Antibody Fv variants against a DUF1878 family protein

An arginine set between prolines in a loop is the most distinctive residue of this site on the target, a DUF1878 family protein from Bacillaceae. The site also offers a patch of leucines and isoleucines and several glutamates. All structures and binding effects described here are predicted, and none has been measured.

Target sequence: MEKRMAKLEYHRSLLLQMVDESKNPFYSLVIAADLAKEEVEEVLSLCEELNKEYEKQKAEGLTIFTPLLLHFAGMLHPRLPLEKTIDALLKQRLFVPLMQEFKKLIETIPSS

Starting Fv: VH: QVQLQESGPGLVKPSQTLSLTCSFSGFSLSTSGMGVGWIRQPSGKGLEWLAYIYYNDDKEYNPSLKSRLTISKDTSKNQVSLKITSVTAADTAVYFCARVKRNLIDYWGQGTLVTVSS VL: DIQMTQSTSSLSASVGDRVTITCRASQRVSLMLAWYQQKPGKAVKLLIYYTKVLASGVPSRFSGSGSGTDYTLTISSLQQEDFATYFCQQSETVHWTFGQGTKLEIK

The predicted pose of the binder on its target:
Amino acid sequence: MEKRMAKLEYHRSLLLQMVDESKNPFYSLVIAADLAKEEVEEVLSLCEELNKEYEKQKAEGLTIFTPLLLHFAGMLHPRLPLEKTIDALLKQRLFVPLMQEFKKLIETIPSS
Amino acid sequence: QVQLQESGPGLVKPSQTLSLTCSFSGFSLSTSGMGVGWIRQPSGKGLEWLAYIYYNDDKEYNPSLKSRLTISKDTSKNQVSLKITSVTAADTAVYFCARVKRNLIDYWGQGTLVTVSS
Amino acid sequence: DIQMTQSTSSLSASVGDRVTITCRASQRVSLMLAWYQQKPGKAVKLLIYYTKVLASGVPSRFSGSGSGTDYTLTISSLQQEDFATYFCQQSETVHWTFGQGTKLEIK
Repeated sequence: MEKRMAKLEYHRSLLLQMVDESKNPFYSLVIAADLAKEEVEEVLSLCEELNKEYEKQKAEGLTIFTPLLLHFAGMLHPRLPLEKTIDALLKQRLFVPLMQEFKKLIETIPSS
Repeated sequence: QVQLQESGPGLVKPSQTLSLTCSFSGFSLSTSGMGVGWIRQPSGKGLEWLAYIYYNDDKEYNPSLKSRLTISKDTSKNQVSLKITSVTAADTAVYFCARVKRNLIDYWGQGTLVTVSS
Repeated sequence: DIQMTQSTSSLSASVGDRVTITCRASQRVSLMLAWYQQKPGKAVKLLIYYTKVLASGVPSRFSGSGSGTDYTLTISSLQQEDFATYFCQQSETVHWTFGQGTKLEIK
């Protein structure tokens, strides 16, 4: 058991040296944050839920999406930094319209 | 209603291990996304984060203190413990525990004073 | 790690004044900025999270603003119960850091 795990961890480290992180930046962030498969599935499910709500709200004519960003920030896995995760999802072409809106909102958070 | 309460020794001698317990109610560490953190405040100074532990046993420690800190939980008792080894006068502070909901600290205990003195 | 700086350690004001407390981060903390109120003998209270969202039960005279590295907490009309120490805190990274605190005192 312990020898098998040590070999796998060594091979994992070699594979990480071979990876072009610019092609899969979200998966690179997942690996760096040490997320389990189930935790990644939760993050992607959160994005899917918010994407459906975003498309619904756009179709209804809404133009203010700050509540979706706050929901994402509140439910995102604690080891995933908010802004870096949005950038990584964008660069990996996951949930692009939603993540473009989130990036805009973060950069222009309005003052009350 | 969420409540947290710290308990500790009050007085600890230098070089000993400081043990603190956080007892809480109104939430459970079996709930996804829930955690408890420890923060301290030396007299007349600012707040310093020490550690937190999540429902799934994920832990983070302040890197400047990591070698001396151990955080653990007992989910069935609604308790979280913090140990600080090799204490000095610099460890004299009020110690708070607080609920962490994802990355948000939303409820704090009243704090407990620990004095490190001969 | 991200350092949080509150350059003003104490501030004197009168009831009814508009008060602004500032906080600067050494790196971008984006949305993940909170404000806390500390009074002697009481539990620390969350006031503002996600830069500008009021926590439950916090009076509307409190507001937060800022982006990137510069953040403010504003009390629009200071009340007797608002004399306290105020801290900012970032949670963009897993290693949380607090500002040094700003003590708001009666003039």

Numbering runs sequentially along each chain, without an antibody scheme. Binder residues are marked VH or VL, and unmarked residues belong to the target. At the start, VH meets the loop containing Pro78 and Arg79, while VL covers Leu69, Leu70 and Leu82 and extends to Ile109. Each round modifies the baseline, the best design so far, and is compared with it.

Round 1. VH R102N and VL L31V together sharply decrease predicted affinity. In the baseline, VH Arg102 in CDR-H3 rests against Gly74, and VL Leu31 in CDR-L1 sits among Leu69, Leu70 and Leu82. The variant cannot be placed reliably on the target, so its contacts are unknown. Both replacements are shorter and may lack the necessary reach, but their effects cannot be separated. The starting Fv remains the baseline.

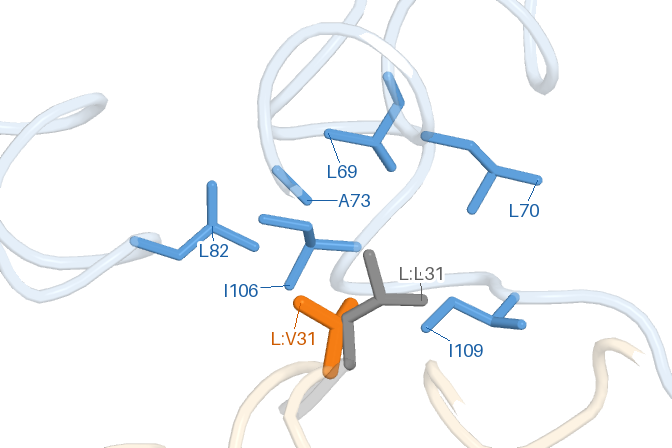
VL L31V, overlaid on the baseline pose near Leu69, Leu70 and Leu82, with the old side chain gray, the new one orange and target residues blue. Each close-up shows one of several predicted models, with close polar atoms joined by dashes; the text follows the consensus of the predictions, so the two can differ.

Round 2. VH R102V alone makes the Fv much less likely to bind, by the model. The arginine lies against Gly74 near the end of a helix, whereas the valine variant yields no dependable complex. A short, branched side chain probably cannot cover this surface as a long, flexible one does, though the lost charge or a changed loop shape could also matter. VH Arg102 stays.

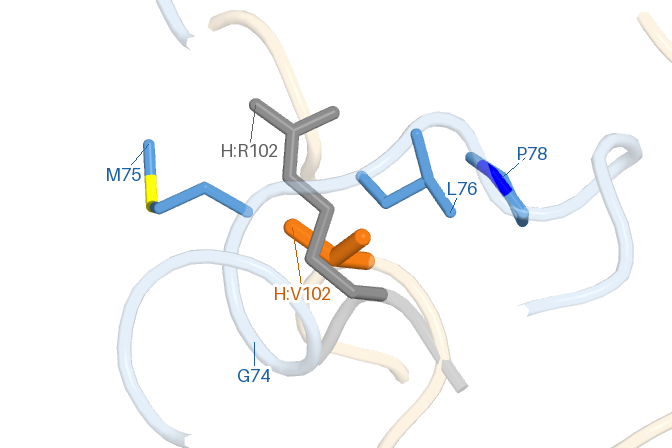
VH R102V beside Gly74, Met75, Leu76 and Pro78.

Round 3. The combination of VH N56F, VH N103L and VL L31F ranks lower. Beforehand, VH Asn56 in CDR-H2 grazes Glu39, VH Asn103 in CDR-H3 touches Pro78 and hydrogen-bonds to its backbone, and VL Leu31 occupies the leucine patch. The new binding geometry is uncertain. A leucine side chain cannot make that hydrogen bond, and phenylalanine may crowd the patch or sit poorly beside a carboxylate. None of the substitutions is kept.

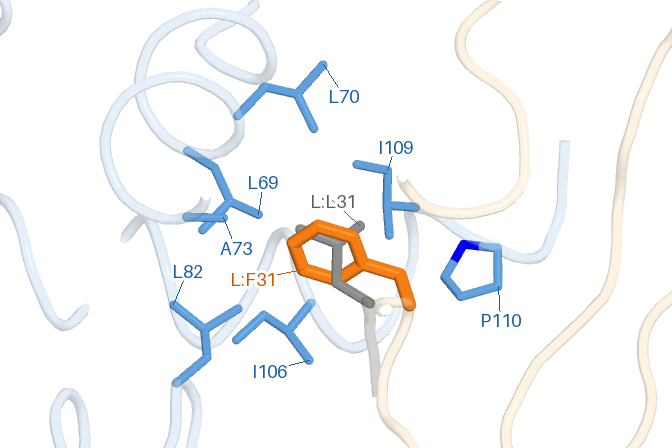
VL L31F among Leu69, Leu70, Leu82 and Ile109.

Round 4. VH D58Q, VL M32V and VL V53Y are together expected to reduce affinity greatly. VH Asp58 in CDR-H2 forms a salt bridge with Arg79, although it also lies near the like-charged Glu39. VL Met32 in CDR-L1 contacts Leu82, and VL Val53 in CDR-L2 contacts Leu70. Glutamine would relieve the repulsion at the price of the salt bridge, while the VL substitutions resize two packing residues. With no trustworthy structure, the cause stays open, and the baseline holds.

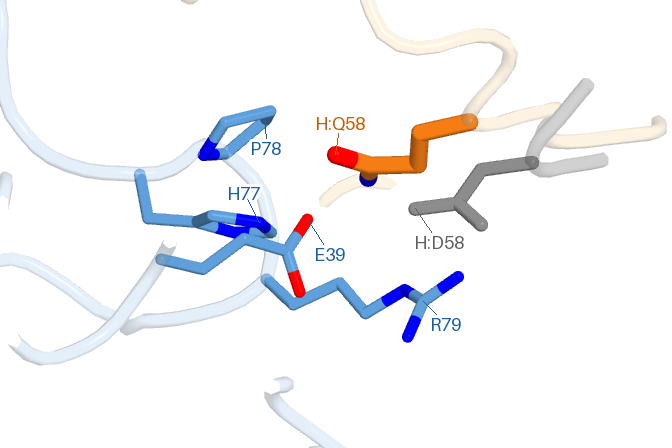
VH D58Q near Glu39, Pro78 and Arg79.

Round 5. With VL K52F, predicted affinity increases substantially. The CDR-L2 lysine leans on Ile109, and the phenylalanine reaches both Ile109 and Pro110. A ring plausibly suits this nonpolar stretch because it supplies a broad surface without a charge that needs water. Elsewhere, VH Asn103 loses its hydrogen bond to the Pro78 backbone, which suggests that this bond is dispensable. This variant becomes the baseline.

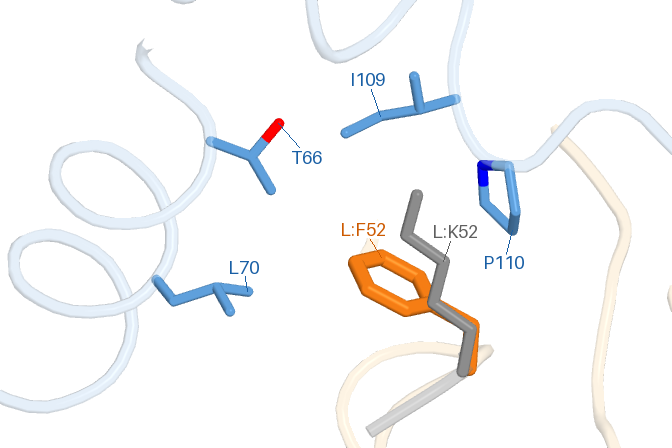
VL K52F with Thr66, Leu70, Ile109 and Pro110.

Round 6. Pairing VH N56R with VL E92F gives a design that ranks far lower. VH Asn56 only brushes Glu39, but VL Glu92 in CDR-L3 lies against Pro81 and Leu82 and hydrogen-bonds to the backbone of Leu82 and Glu83. No convincing bound arrangement emerges for the variant. A phenyl ring cannot reproduce those hydrogen bonds, which is a plausible cause, although the arginine may contribute. Both substitutions are dropped.

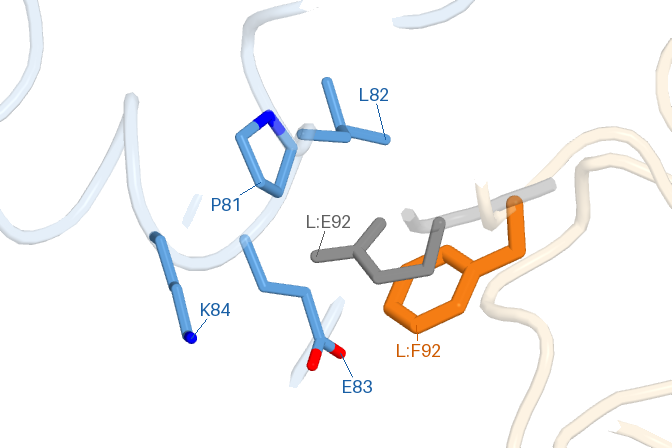
VL E92F alongside Pro81, Leu82, Glu83 and Lys84.

Round 7. VL M32F is expected to reduce affinity. Methionine contacts Leu82, and phenylalanine adds Ala73, while VL Ser30 gains a hydrogen bond to Glu83. However, VL Tyr50 loses its own contact with Ala73, and VL Glu92 loses both its Pro81 contact and its bond to the Leu82 backbone. The rigid ring appears to gain its place at the expense of its neighbors. VL Met32 is retained.

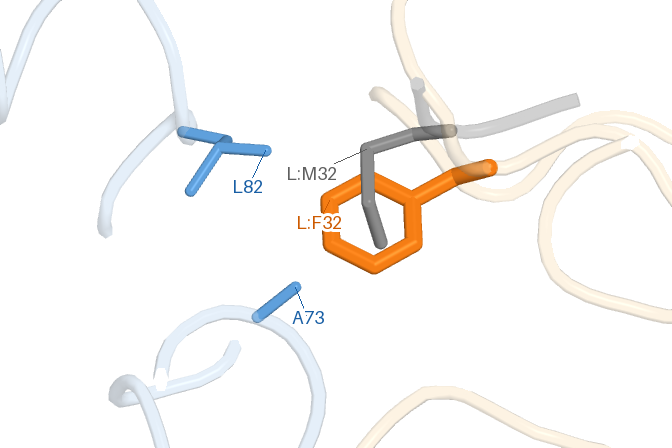
VL M32F next to Ala73 and Leu82.

Round 8. VH S32K with VL S30G is expected to enhance affinity. VH Ser32 in CDR-H1 has no stable partner, whereas the longer, positive lysine forms a salt bridge with Glu42. In CDR-L1, VL Ser30 rests on Glu83, and its glycine replacement only skims Glu83, Ile106 and Ile109. The new charge pair is an appealing explanation, but glycine may also help by giving the loop room. Both substitutions enter the baseline.

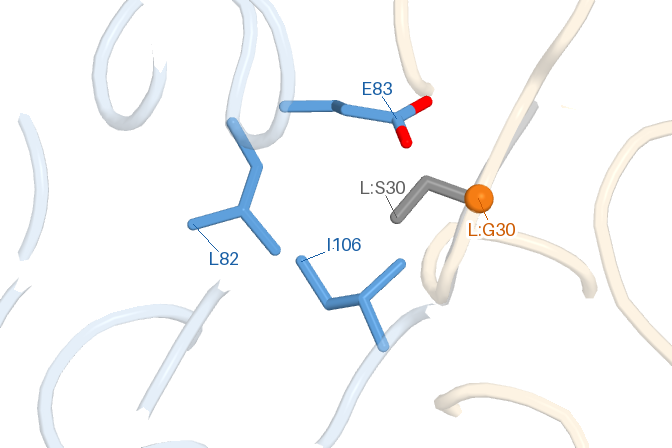
VL S30G near Leu82, Glu83 and Ile106.

Round 9. VL G30M, L31V and V53I bring a large decrease in predicted affinity. VL Met30 now presses on Ile106, VL Val31 keeps Leu82 but trades Leu69 for Ile109, and VL Ile53 touches Leu70 as valine does. The added nonpolar contacts evidently do not ensure a better fit. Crowding at VL position 30 or shorter reach at VL position 31 could be responsible, though the contacts do not settle this. The baseline is unchanged.

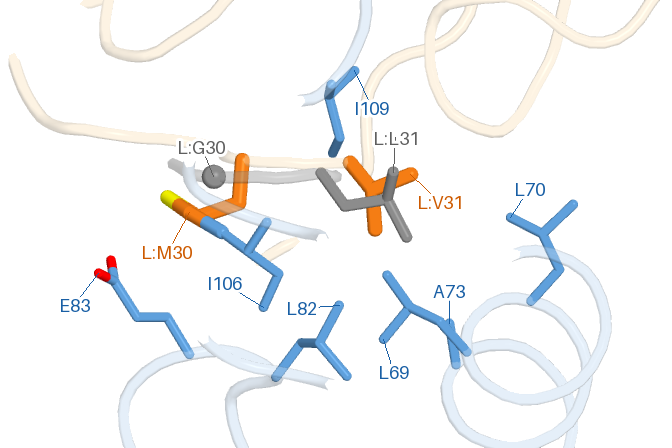
VL L31V and G30M with Leu69, Leu82, Ile106 and Ile109.

Round 10. VL R28K ranks lower. The CDR-L1 arginine forms salt bridges with Glu83 and Glu107, while lysine holds no lasting contact with the target. Since the charge is the same, the difference probably lies in arginine's longer reach and its broad guanidinium group, which can engage carboxylates from several directions. VL Arg28 stays.

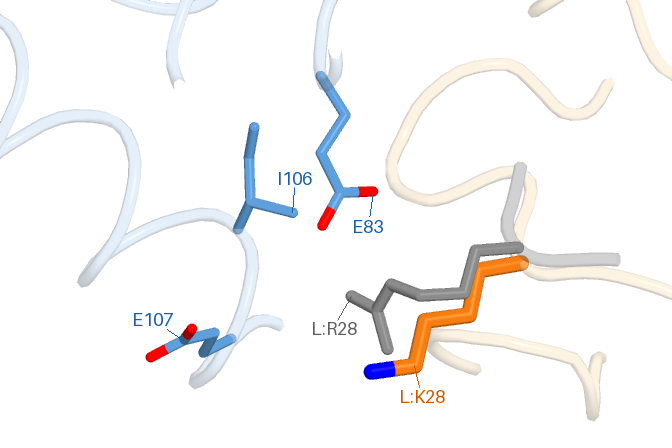
VL R28K near Glu83, Ile106 and Glu107.

Round 11. With VH R102L and VL F52W, the Fv is less likely to bind, by the model. VH Arg102 at this stage only lightly touches Gly74, Met75, Leu76 and Pro78, and leucine settles against Gly74 and Met75. VL Trp52 keeps the Thr66 and Ile109 contacts that phenylalanine now makes and adds Leu70. This fuller packing does not explain the decline, and either substitution could account for it. Neither is carried forward.

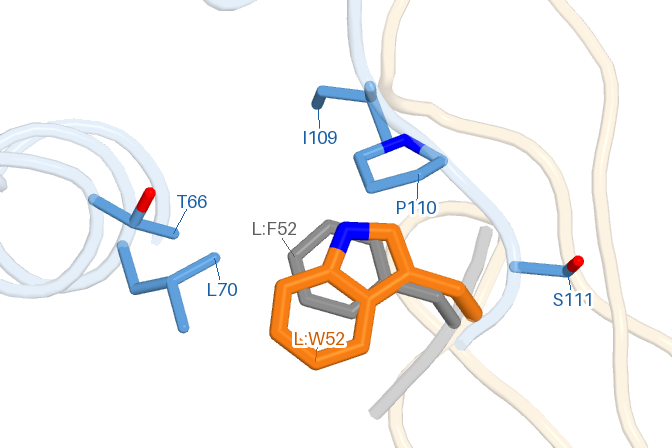
VL F52W among Thr66, Leu70, Ile109 and Pro110.

Round 12. VH Y54W and VH N103T leave predicted affinity about the same. Both positions, in CDR-H2 and CDR-H3 respectively, contact Pro78 before and after. One aromatic ring replaces another and one small polar residue replaces another, so the proline probably sees similar surroundings, although opposing effects could cancel. The baseline keeps VH Tyr54 and VH Asn103.

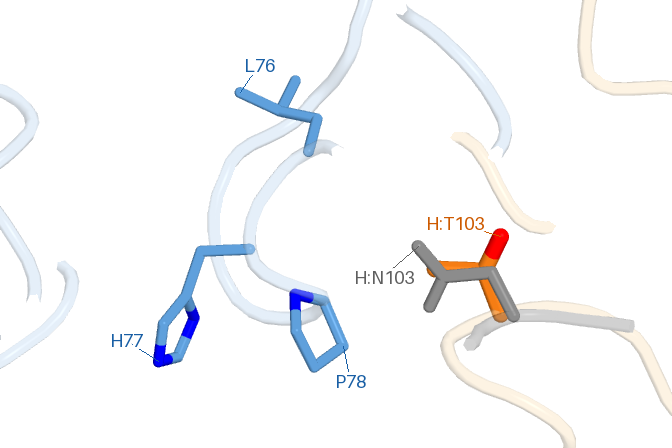
VH N103T beside Leu76, His77 and Pro78.

Round 13. A variant carrying VL R28H, G30F and Y50I ranks far lower. In the baseline, VL Arg28 pairs with Glu83 and Glu107, and VL Gly30 makes only glancing contacts. VL Tyr50 in CDR-L2 covers Leu70 and Ala73 and hydrogen-bonds to the Gly74 backbone. The variant's placement is unreliable, but each change has a possible cost: histidine is short and mostly neutral, phenylalanine adds bulk, and isoleucine lacks the ring and hydroxyl. All are set aside.

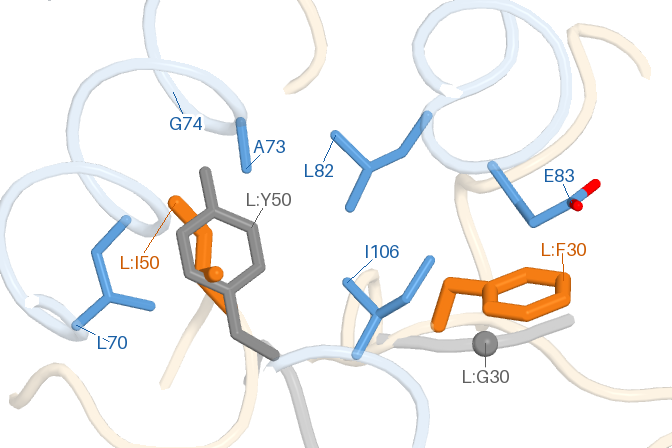
VL Y50I and G30F with Leu70, Ala73, Gly74, Glu83 and Ile106.

Round 14. After VH N56K, VL F52D and VL V94Q, predicted affinity decreases steeply. Previously, VH Asn56 grazes Glu39, VL Phe52 lies on Thr66 and Ile109, and VL Val94 in CDR-L3 leans on Arg79. The model finds no well-defined complex afterward. Aspartate would return a charge to the surface where phenylalanine outranks lysine, making it a reasonable suspect, though it is not tested alone. The baseline stands.

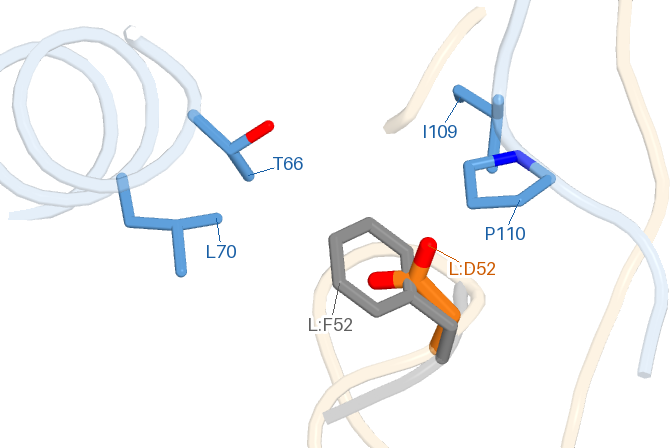
VL F52D, overlaid on the baseline pose near Thr66, Leu70, Ile109 and Pro110.

Round 15. VH N103T, VL V94P and VL W96P together increase predicted affinity. VH Thr103 maintains the Pro78 contact, VL Pro94 maintains the Arg79 contact, and VL position 96 has no persistent target contact as either residue. The difference appears at the unchanged VH Glu60, which now lies against Arg79 and forms a salt bridge with it. The prolines may reshape CDR-L3 in a way that permits this pairing, but no substitution can be credited individually. All three are kept.

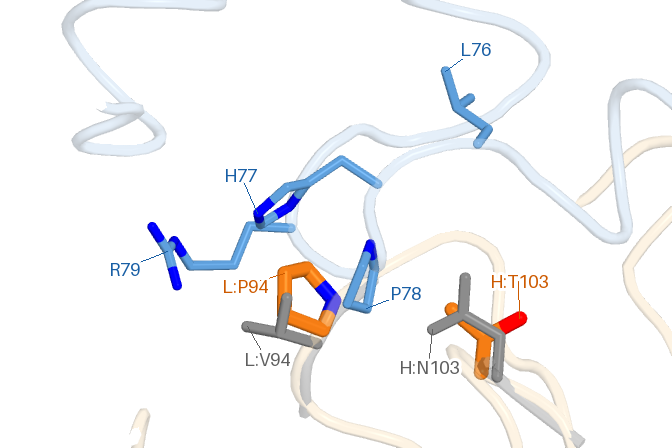
VL V94P and VH N103T around His77, Pro78 and Arg79.

The round 15 design is the best overall. It carries VH S32K and N103T with VL S30G, K52F, V94P and W96P, ranks far higher than the start, and has a confidently predicted interface.

Final Fv: VH: QVQLQESGPGLVKPSQTLSLTCSFSGFSLSTKGMGVGWIRQPSGKGLEWLAYIYYNDDKEYNPSLKSRLTISKDTSKNQVSLKITSVTAADTAVYFCARVKRTLIDYWGQGTLVTVSS VL: DIQMTQSTSSLSASVGDRVTITCRASQRVGLMLAWYQQKPGKAVKLLIYYTFVLASGVPSRFSGSGSGTDYTLTISSLQQEDFATYFCQQSETPHPTFGQGTKLEIK

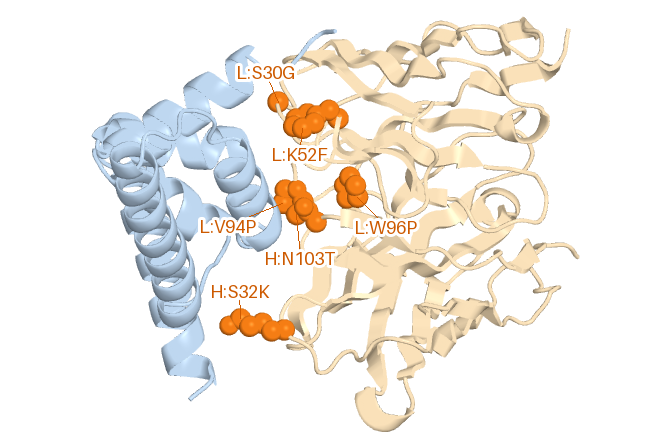
The final complex, with the target pale blue, the Fv pale orange and side chains that differ from the start as orange spheres.

On the target's nonpolar face, the predictions favor closely fitted hydrophobic side chains. VL Leu31 covers Leu69, Leu70, Leu82 and Ile109, flexible VL Met32 meets Leu82, and VL Tyr50 and VL Val53 share Leu70. VL Phe52, against Thr66 and Ile109, provides the one predicted gain traceable to a single substitution.

Around that face, they favor complementary charges and backbone hydrogen bonds. VL Arg28 pairs with Glu83, VH Lys32 with Glu42, and VH Asp58 and VH Glu60 with Arg79, which also rests on VL Pro94. VL Glu92 bonds to the backbone from Leu82 to Lys84, and the long VH Arg102 reaches Met75. Pro78 seems more tolerant, accepting either aromatic tried at VH position 54 and a small polar residue at VH position 103.

Single substitutions argue against valine at VH position 102, lysine at VL positions 28 and 52, and phenylalanine at VL position 32. Combined substitutions suggest, less firmly, avoiding bulk at VL position 30, resizing VL Leu31, or removing the carboxylates of VH Asp58 and VL Glu92. Throughout, the predictions favor side chains that fit alongside their neighbors over those that simply touch more of the target.